Scientist: The surface this binder covers is mostly helical, with acidic side chains beside aromatic and aliphatic ones. It belongs to a saccharopine dehydrogenase related protein from Fructilactobacillus fructivorans.

The target sequence is: MKNILLLGKTQAEQMVFNYFNSKNEFKVHEITTGDFTQEQTYRGHLKDVDVIVSFLGPLDVDLDMEALFSVIYSGRLNPTRIIFLSAAGIDKEVDGELDYPGVDDVSEFLKQQQYAIKVIDESEIPYTIFRLVNVVNTKHNDGHTIEEGQPVPVGNVSHETIAHFVIDAIVNGSFKNQSQALIEERSERKE

The starting minibinder, 64 residues long, is: MIRPDRVDVRKLSVEERMFLVGAADTEEQREALRRLLEAAENSPNADSFEVKRFIKQARIYLGL

Predicted starting complex, target first:
């Protein structure tokens, strides 16, 4: 039985929670409130957890990951995967400008994201990074991934598509030790 | 052991920062961390990203 912990509260997080909560072969828990920069927020929630998924943000995700991993280290815990929802643009890979809702200083925001990923990478825990383009409420097209090192166009990704790829990473073990941008195909609306 | 006069927080790895804060279990170590925090806050480099994030992390750990 795979034990899953979800951090944060987004529409995608709720879709992932609902998917696994309906399955007997999984145990899913969530932390949706509290101060995620504090170690106390995680204490008592990490025992026997196999997979941790972070939907946290937009700001202070570097401090969130520092607090989370401090508890993992001191507890000698050994999750088999951390899945981190990040932002496209962290590697200057986006051809154009994305929206970052709730962010006044984009440069600082992207550095916080980069630093959080560095925390995850240095932990030696197997990881999956999903770099999100503009998040939208409604899925209009199929989604796909773009490998690290490849250019990423400006575009959209729905909560449903995000949830789909998170579920795939958990169920099928996909994207181990990878950073993938998530994006939906563009509509042909311009003539 | 923390040595406030020898640490440049801009040069620390993420792991080194987490270790430095986590190692402050004794009152002597916590006092050394408080001195390092004060030095970082008064540093000409206090505006750099790395020093700002260290300051915020140290304050969280110390309950300030």
């Amino acid at each position: 039985m795979k034990n899953i912990l979800l951090l944060g509260k987004t529409q995608a997080e709720q879709m992932v929670f609902n998917y696994f909560n309906s399955k007997n072969e999984f145990k899913v828990h969530e932390i949706t409130t509290g101060d995620f920069t504090q170690e106390q927020t995680y204490r008592g929630h990490l025992k026997d957890v196999d997979v941790i998924v972070s939907f946290l943000g937009p700001l202070d995700v570097d401090l969130d990951m520092e607090a989370l991993f401090s508890v993992i280290y001191s507890g000698r815990l050994n999750p088999t995967r951390i899945i981190f929802l990040s932002a496209a643009g962290i590697d200057k890979e986006v051809d154009g400008e994305l929206d970052y809702p709730g962010v006044d200083d984009v440069s600082e925001f992207l550095k916080q994201q980069q630093y959080a990923i560095k925390v995850i990478d240095e932990s030696e825990i197997p990881y999956t990074i999903f770099r999100l383009v503009n998040v939208v409420n409604t899925k209009h097209n199929d989604g796909h991934t773009i490998e690290e090192g490849q250019p990423v166009p400006v575009g959209n990704v729905s909560h449903e598509t995000i949830a789909h790829f998170v579920i795939d990473a958990i169920v099928n073990g996909s994207f181990k030790n990878q950073s993938q941008a998530l994006i939906e195909e563009r509509s042909e609306r311009k003539e | 052991m923390i040595r406030p006069d020898r640490v440049d927080v801009r040069k620390l790895s993420v792991e080194e920062r987490m270790f430095l804060v986590g190692a402050a279990d004794t009152e002597e170590q916590r006092e050394a961390l408080r001195r390092l925090l004060e030095a970082a806050e008064n540093s000409p480099n206090a505006d750099s990203f790395e020093v700002k994030r260290f300051i915020k992390q140290a304050r969280i750990y110390l309950g300030l």

How do they meet?

Colleague: The binder's first helix lies against target Tyr115, Val119 and Glu122, while its third reaches target Asp60, Asp62 and Glu108. Every structure and binding outcome here comes from computation rather than experiment.

Scientist: Is binding tighter or looser after Glu15Tyr in the binder?

Colleague: Tighter, by prediction, so this becomes the best design so far. Glu15, in the first helix, makes a backbone hydrogen bond to target Glu122, which the tyrosine only grazes. The contacts don't explain the gain, though removing a negative charge near Glu122 may help.

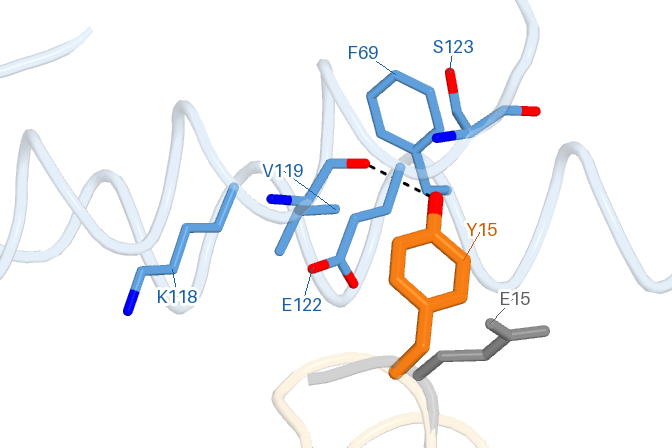
Glu15Tyr is shown near target Glu122 and Ser123, with the old side chain gray, the new one orange and target residues blue. Throughout, dashed lines are the polar contacts of just the one model drawn; a bond that most other predictions lack is treated as absent in the text.

Scientist: Does adding Phe19Ile and Arg53Tyr raise, lower or preserve binding?

Colleague: It sharply lowers predicted binding, and neither is kept. Beforehand, binder Phe19 brushes target Tyr73, while Arg53 in the third helix forms salt bridges with target Asp60 and Asp62. The mutant has no reliable placement. Losing those bridges is a plausible cause, but the two replacements aren't separated.

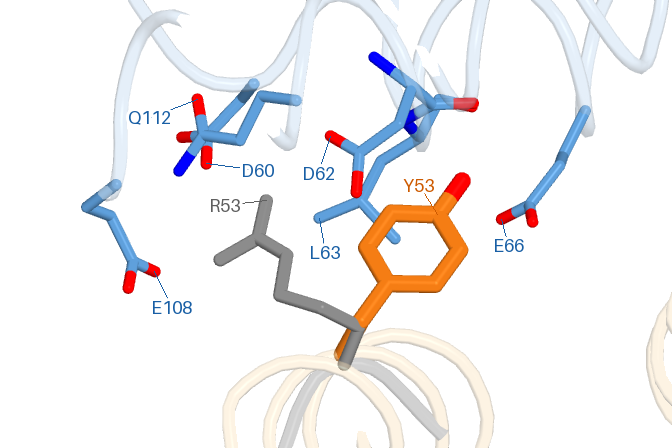
Arg53Tyr is laid onto the earlier design's pose near target Asp60 and Asp62.

Scientist: Does Val14Pro leave the target bound more firmly than the best design so far does?

Colleague: No, about as firmly in the model, so valine stays. Early in the first helix, it rests against target Tyr115, Lys118 and Val119. Proline, also compact and nonpolar, keeps the first two contacts, which apparently suffices.

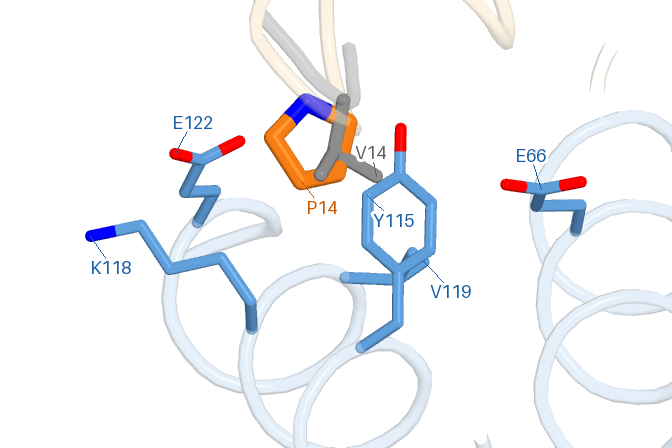
Val14Pro is shown with target Tyr115, Lys118 and Val119.

Scientist: Does Val14Gln weaken or strengthen the grip?

Colleague: It greatly weakens the predicted grip. Valine's packing gives way to an uncertain binding arrangement. A longer, polar side chain may be poorly suited to the patch around target Tyr115 and Val119.

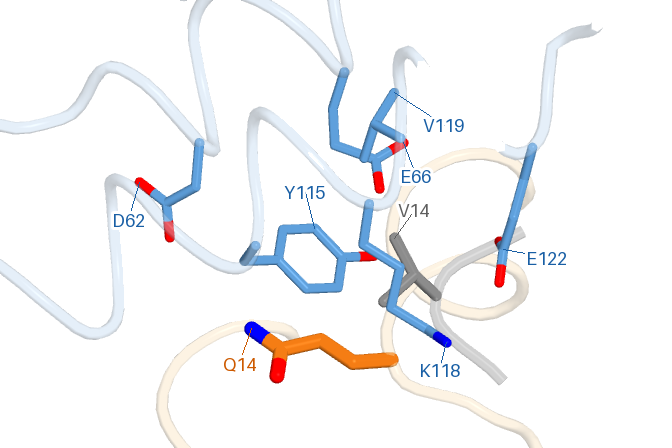
Val14Gln is shown with target Tyr115, Lys118 and Val119.

Scientist: Does the Tyr15Arg mutant gain or lose affinity?

Colleague: It loses a great deal of predicted affinity, so tyrosine stays. Binder Tyr15 only skims target Glu122, yet with arginine the binder cannot be placed with confidence. So light a contact doesn't explain the loss, and an opposite charge near Glu122 is evidently no guarantee of improvement.

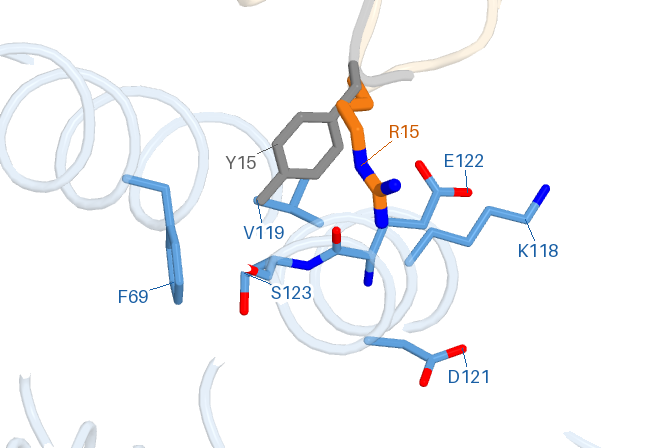
Tyr15Arg is laid onto the earlier design's pose near target Asp121 and Glu122.

Scientist: Tighter or looser after Gln57Arg?

Colleague: Tighter, as modelled, and it joins Tyr15 in the best design so far. The glutamine, in the third helix, scarcely reaches target Leu63 and Glu66. Arginine lies against Glu66 and forms a salt bridge with target Glu39, so its length and charge seem to suit this acidic spot. The gain comes despite binder Arg17 losing its bridge to Glu66.

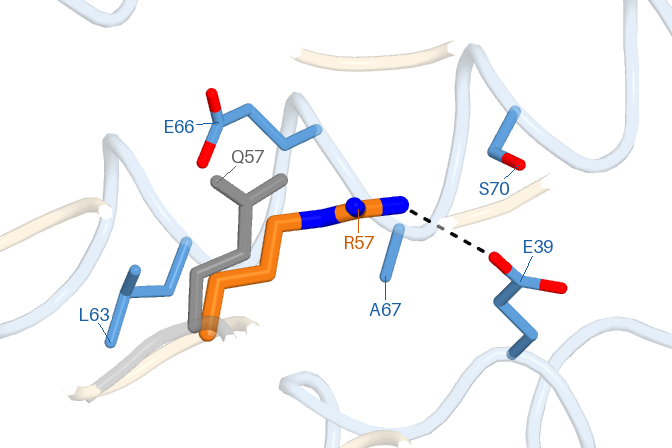
Gln57Arg is shown with target Glu39, Leu63 and Glu66.

Scientist: What does Arg53Leu do to binding?

Colleague: It lowers computed binding steeply. Leucine still nestles against target Asp62, Leu63 and Tyr115, but cannot reproduce arginine's salt bridges to Asp60 and Asp62. Binder Lys56 also loses its bridge to Asp60, and binder Arg17 ends up near the like charge of target Lys118. Nonpolar packing appears a poor substitute for charge pairing here.

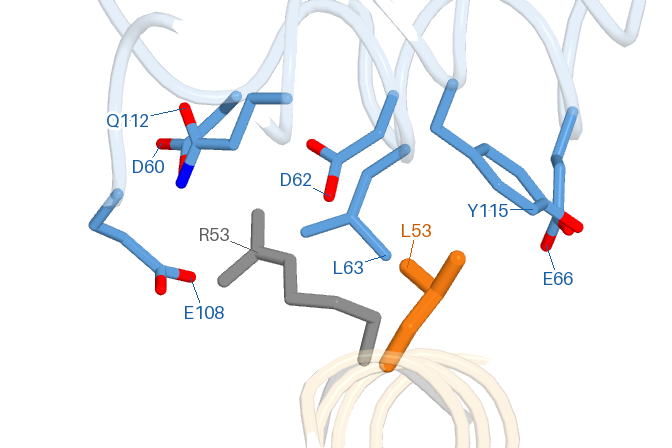
Arg53Leu is shown with target Asp60, Asp62, Leu63 and Tyr115.

Scientist: Is the target held more firmly with Arg17Ile?

Colleague: No, far less firmly, the prediction says. Arg17, in the first helix, both lies against target Tyr115 and hydrogen bonds to it. Isoleucine hardly reaches that ring, and binder Tyr61 loses its contact with target Glu39. The position probably needs arginine's reach and polar tip.

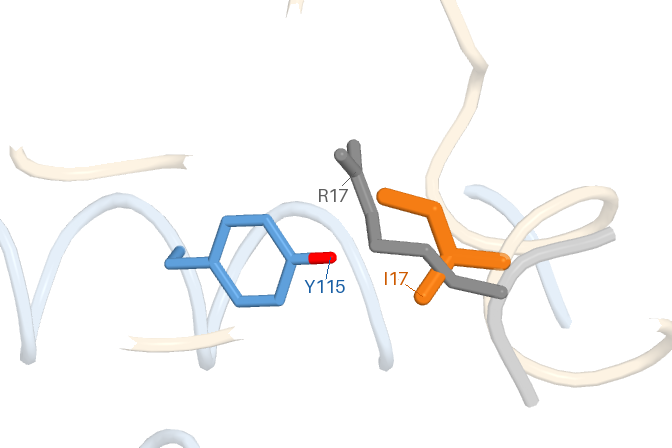
Arg17Ile is shown beside target Tyr115.

Scientist: Do Val14Tyr and Tyr61His together strengthen or weaken the grip?

Colleague: They weaken the modelled grip, and both are dropped. Tyr14 keeps valine's contacts with target Tyr115 and Lys118 but loses Val119 and Glu122. In the third helix, His61 trades tyrosine's packing against target Glu39 for a hydrogen bond. Neither replacement can be blamed alone.

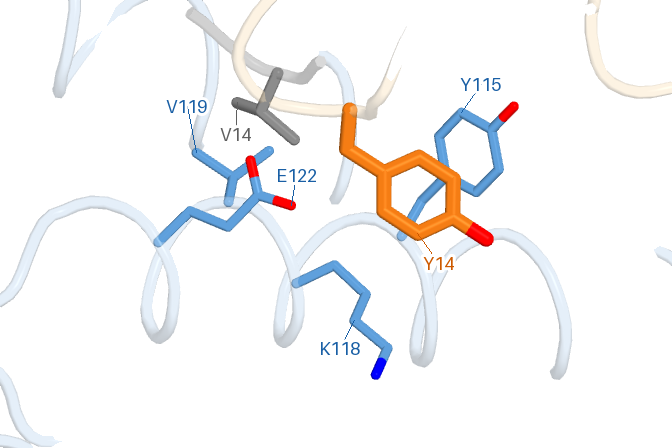
Val14Tyr is shown with target Tyr115, Lys118, Val119 and Glu122.

Scientist: Is affinity gained or lost with Met18Tyr plus Arg53Thr?

Colleague: Much of the predicted affinity is lost, and no dependable pose emerges. Binder Met18 ordinarily fits against target Glu66, Phe69 and Tyr73, where a rigid ring might be awkward. Threonine also lacks Arg53's charge for the target's aspartates, so the cost of Met18Tyr itself is unknown.

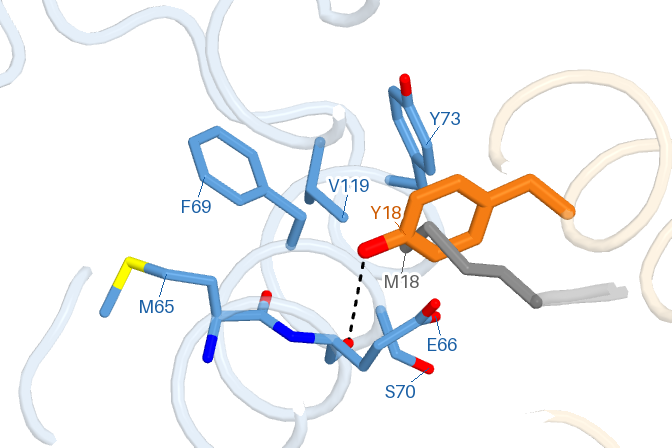
Met18Tyr is shown with target Glu66, Phe69 and Tyr73.

Scientist: Is binding tighter or looser with Val14Met?

Colleague: Looser, by prediction. In the best design so far, valine touches target Tyr115, Lys118, Val119 and Glu122. Methionine retains only Val119, and binder Tyr15 stops packing against Glu122. Being nonpolar seems insufficient, and compact shape probably matters too.

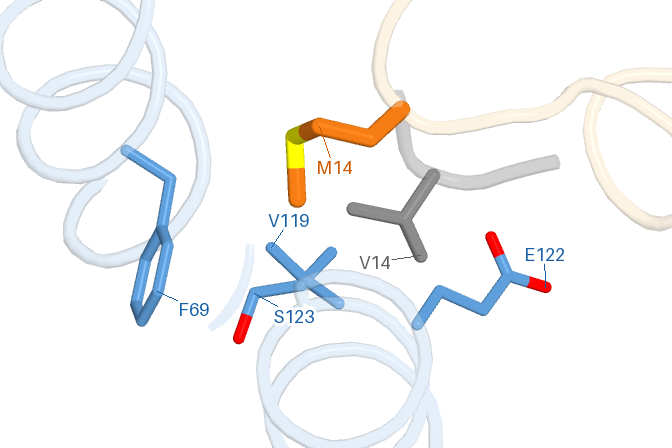
Val14Met is shown near target Val119 and Glu122, with the old binder laid onto the new pose.

Scientist: Does Lys56Asn raise, lower or preserve binding?

Colleague: It lowers expected binding severely, leaving the pose uncertain. Lys56, in the third helix, lays its chain against target Leu63 and pairs its charge with Asp60. Asparagine is shorter and neutral, so it probably serves neither role well.

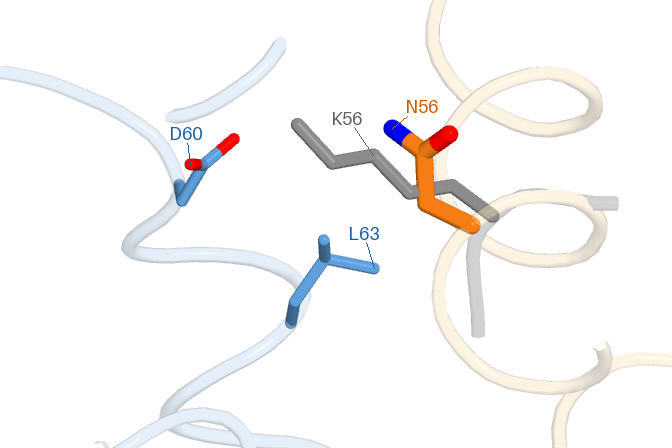
Lys56Asn is laid onto the earlier design's pose beside target Asp60 and Leu63.

Scientist: Does combining Val14Pro with Phe19Ile hold the target more firmly?

Colleague: Yes, more firmly in the prediction, and both enter the best design so far. Pro14 keeps target Tyr115 and Lys118 while giving up Val119 and Glu122. Ile19 settles against target Tyr73, where Phe19 has no steady contact. Target Glu122 also gains hydrogen bonds from binder Ser13 and the backbone of Tyr15, suggesting the first helix seats better.

Proline alone is neutral in an earlier design, and Ile19 never appears as a lone replacement, so the credit goes to the pair. This also makes Arg53Tyr the likelier culprit in its pairing with Phe19Ile.

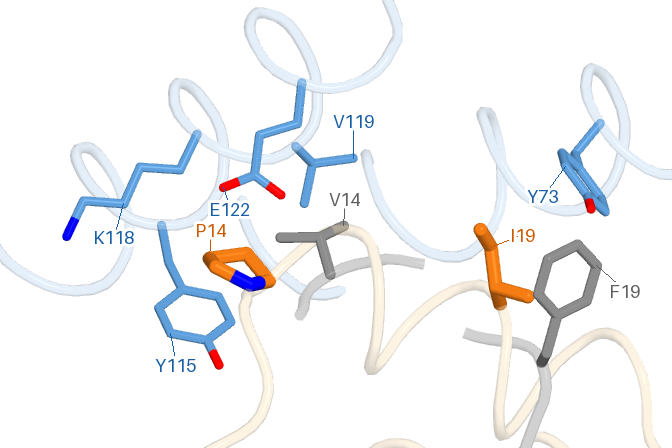
Val14Pro and Phe19Ile are shown with target Tyr73, Tyr115, Lys118 and Glu122.

Scientist: Does Ile60Val weaken or strengthen the grip?

Colleague: Neither; the computed grip is essentially unchanged, and isoleucine stays. Both side chains, late in the third helix, touch Thr37 in a target loop. Valine adds target Gln38, and binder Arg57 picks up target Leu63, but these extra contacts bring no evident benefit.

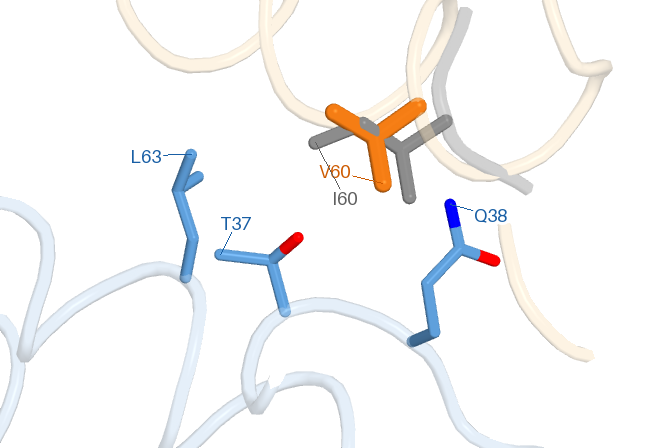
Ile60Val is shown with target Thr37, Gln38 and Leu63.

Scientist: Does the Lys56Val mutant gain or lose affinity?

Colleague: It loses predicted affinity heavily and has no trustworthy placement. Valine might in principle pack against target Leu63, but it cannot replace lysine's salt bridge with Asp60. As with asparagine, missing charge and reach are the likely reasons.

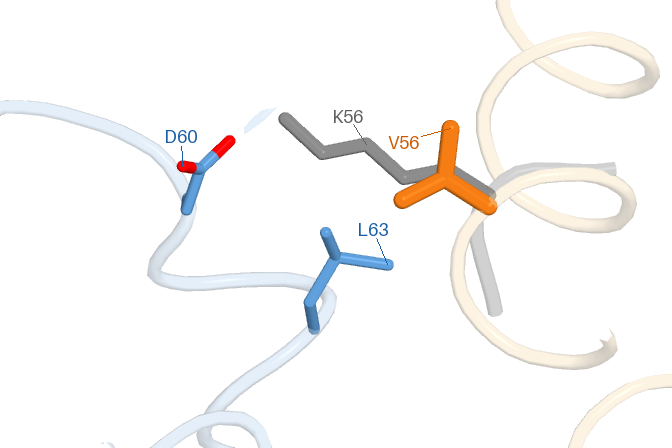
Lys56Val is laid onto the earlier design's pose beside target Asp60 and Leu63.

Scientist: Tighter or looser after Gly22Thr with Arg57Met?

Colleague: Far looser, as modelled. Gly22, in the first helix, only grazes target Glu39 and Ser70, whereas threonine packs against Ser70. Met57 lies against target Leu63 and Glu66 but gives up the salt bridges arginine now makes with Glu39 and Glu66. Those bridges are the natural suspect, though threonine may contribute.

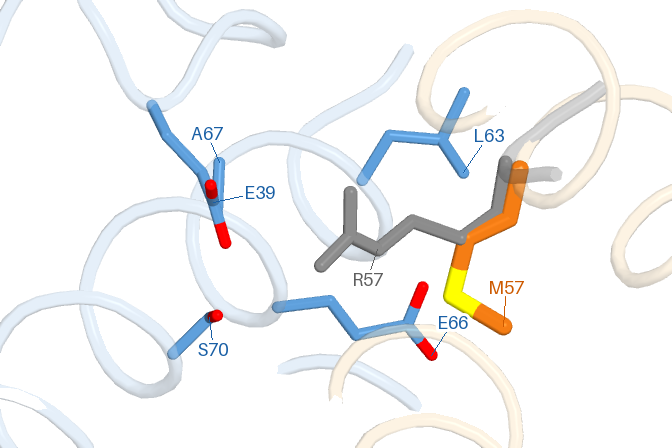
Arg57Met is shown with target Glu39, Leu63 and Glu66.

Scientist: Is binding raised, lowered or preserved by Phe49Val?

Colleague: Predicted binding is lowered by a wide margin. Phe49, in the third helix, spreads its ring across target Glu108, Lys111, Gln112 and Tyr115. Valine makes no lasting contact and the binder sits differently, suggesting that the large ring helps fix its orientation.

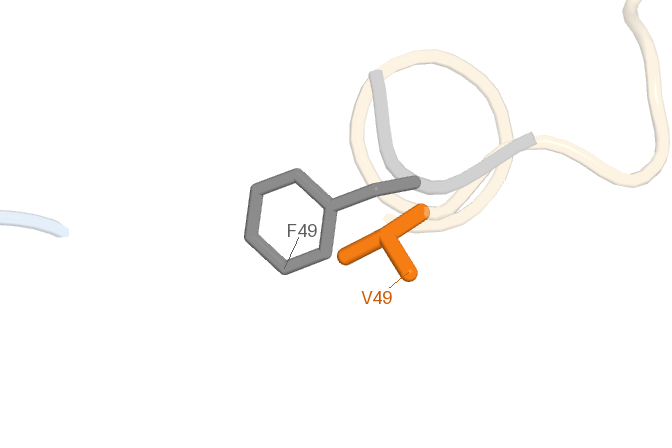
Phe49Val is shown with the old binder laid onto the new pose and no target residue close enough to draw.

Scientist: Which design is best overall?

Colleague: The one carrying Val14Pro, Glu15Tyr, Phe19Ile and Gln57Arg. It is predicted to bind far better than the start, with a confidently modelled interface.

Its sequence is: MIRPDRVDVRKLSPYERMILVGAADTEEQREALRRLLEAAENSPNADSFEVKRFIKRARIYLGL

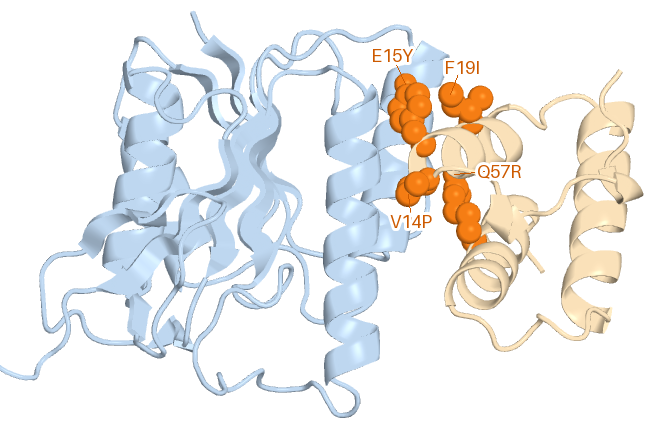
The whole final complex is shown with the target pale blue, the binder pale orange and side chains that differ from the start as orange spheres.

Scientist: So what does this target want from a binder?

Colleague: The predictions favor long, positive side chains along the binder's third helix: Arg53 for target Asp60, Asp62 and Glu108, Lys56 for Asp60, and Arg57 for Glu39 and Glu66. Beside them, binder Phe49 supplies a broad aromatic contact, while position 60 accepts isoleucine or valine.

On the first helix, they favor compact proline or valine at 14, tyrosine at 15, and Arg17 hydrogen bonded to target Tyr115. Ile19, paired with Pro14, adds packing against target Tyr73. Binder Met18 fits against target Phe69, though its importance is never isolated.

They argue against longer side chains at binder position 14, glutamate or arginine at 15, and shrinking 17 or 49. Every mutant that removes the positive charge at 53, 56 or 57, alone or alongside another replacement, is predicted to bind far worse.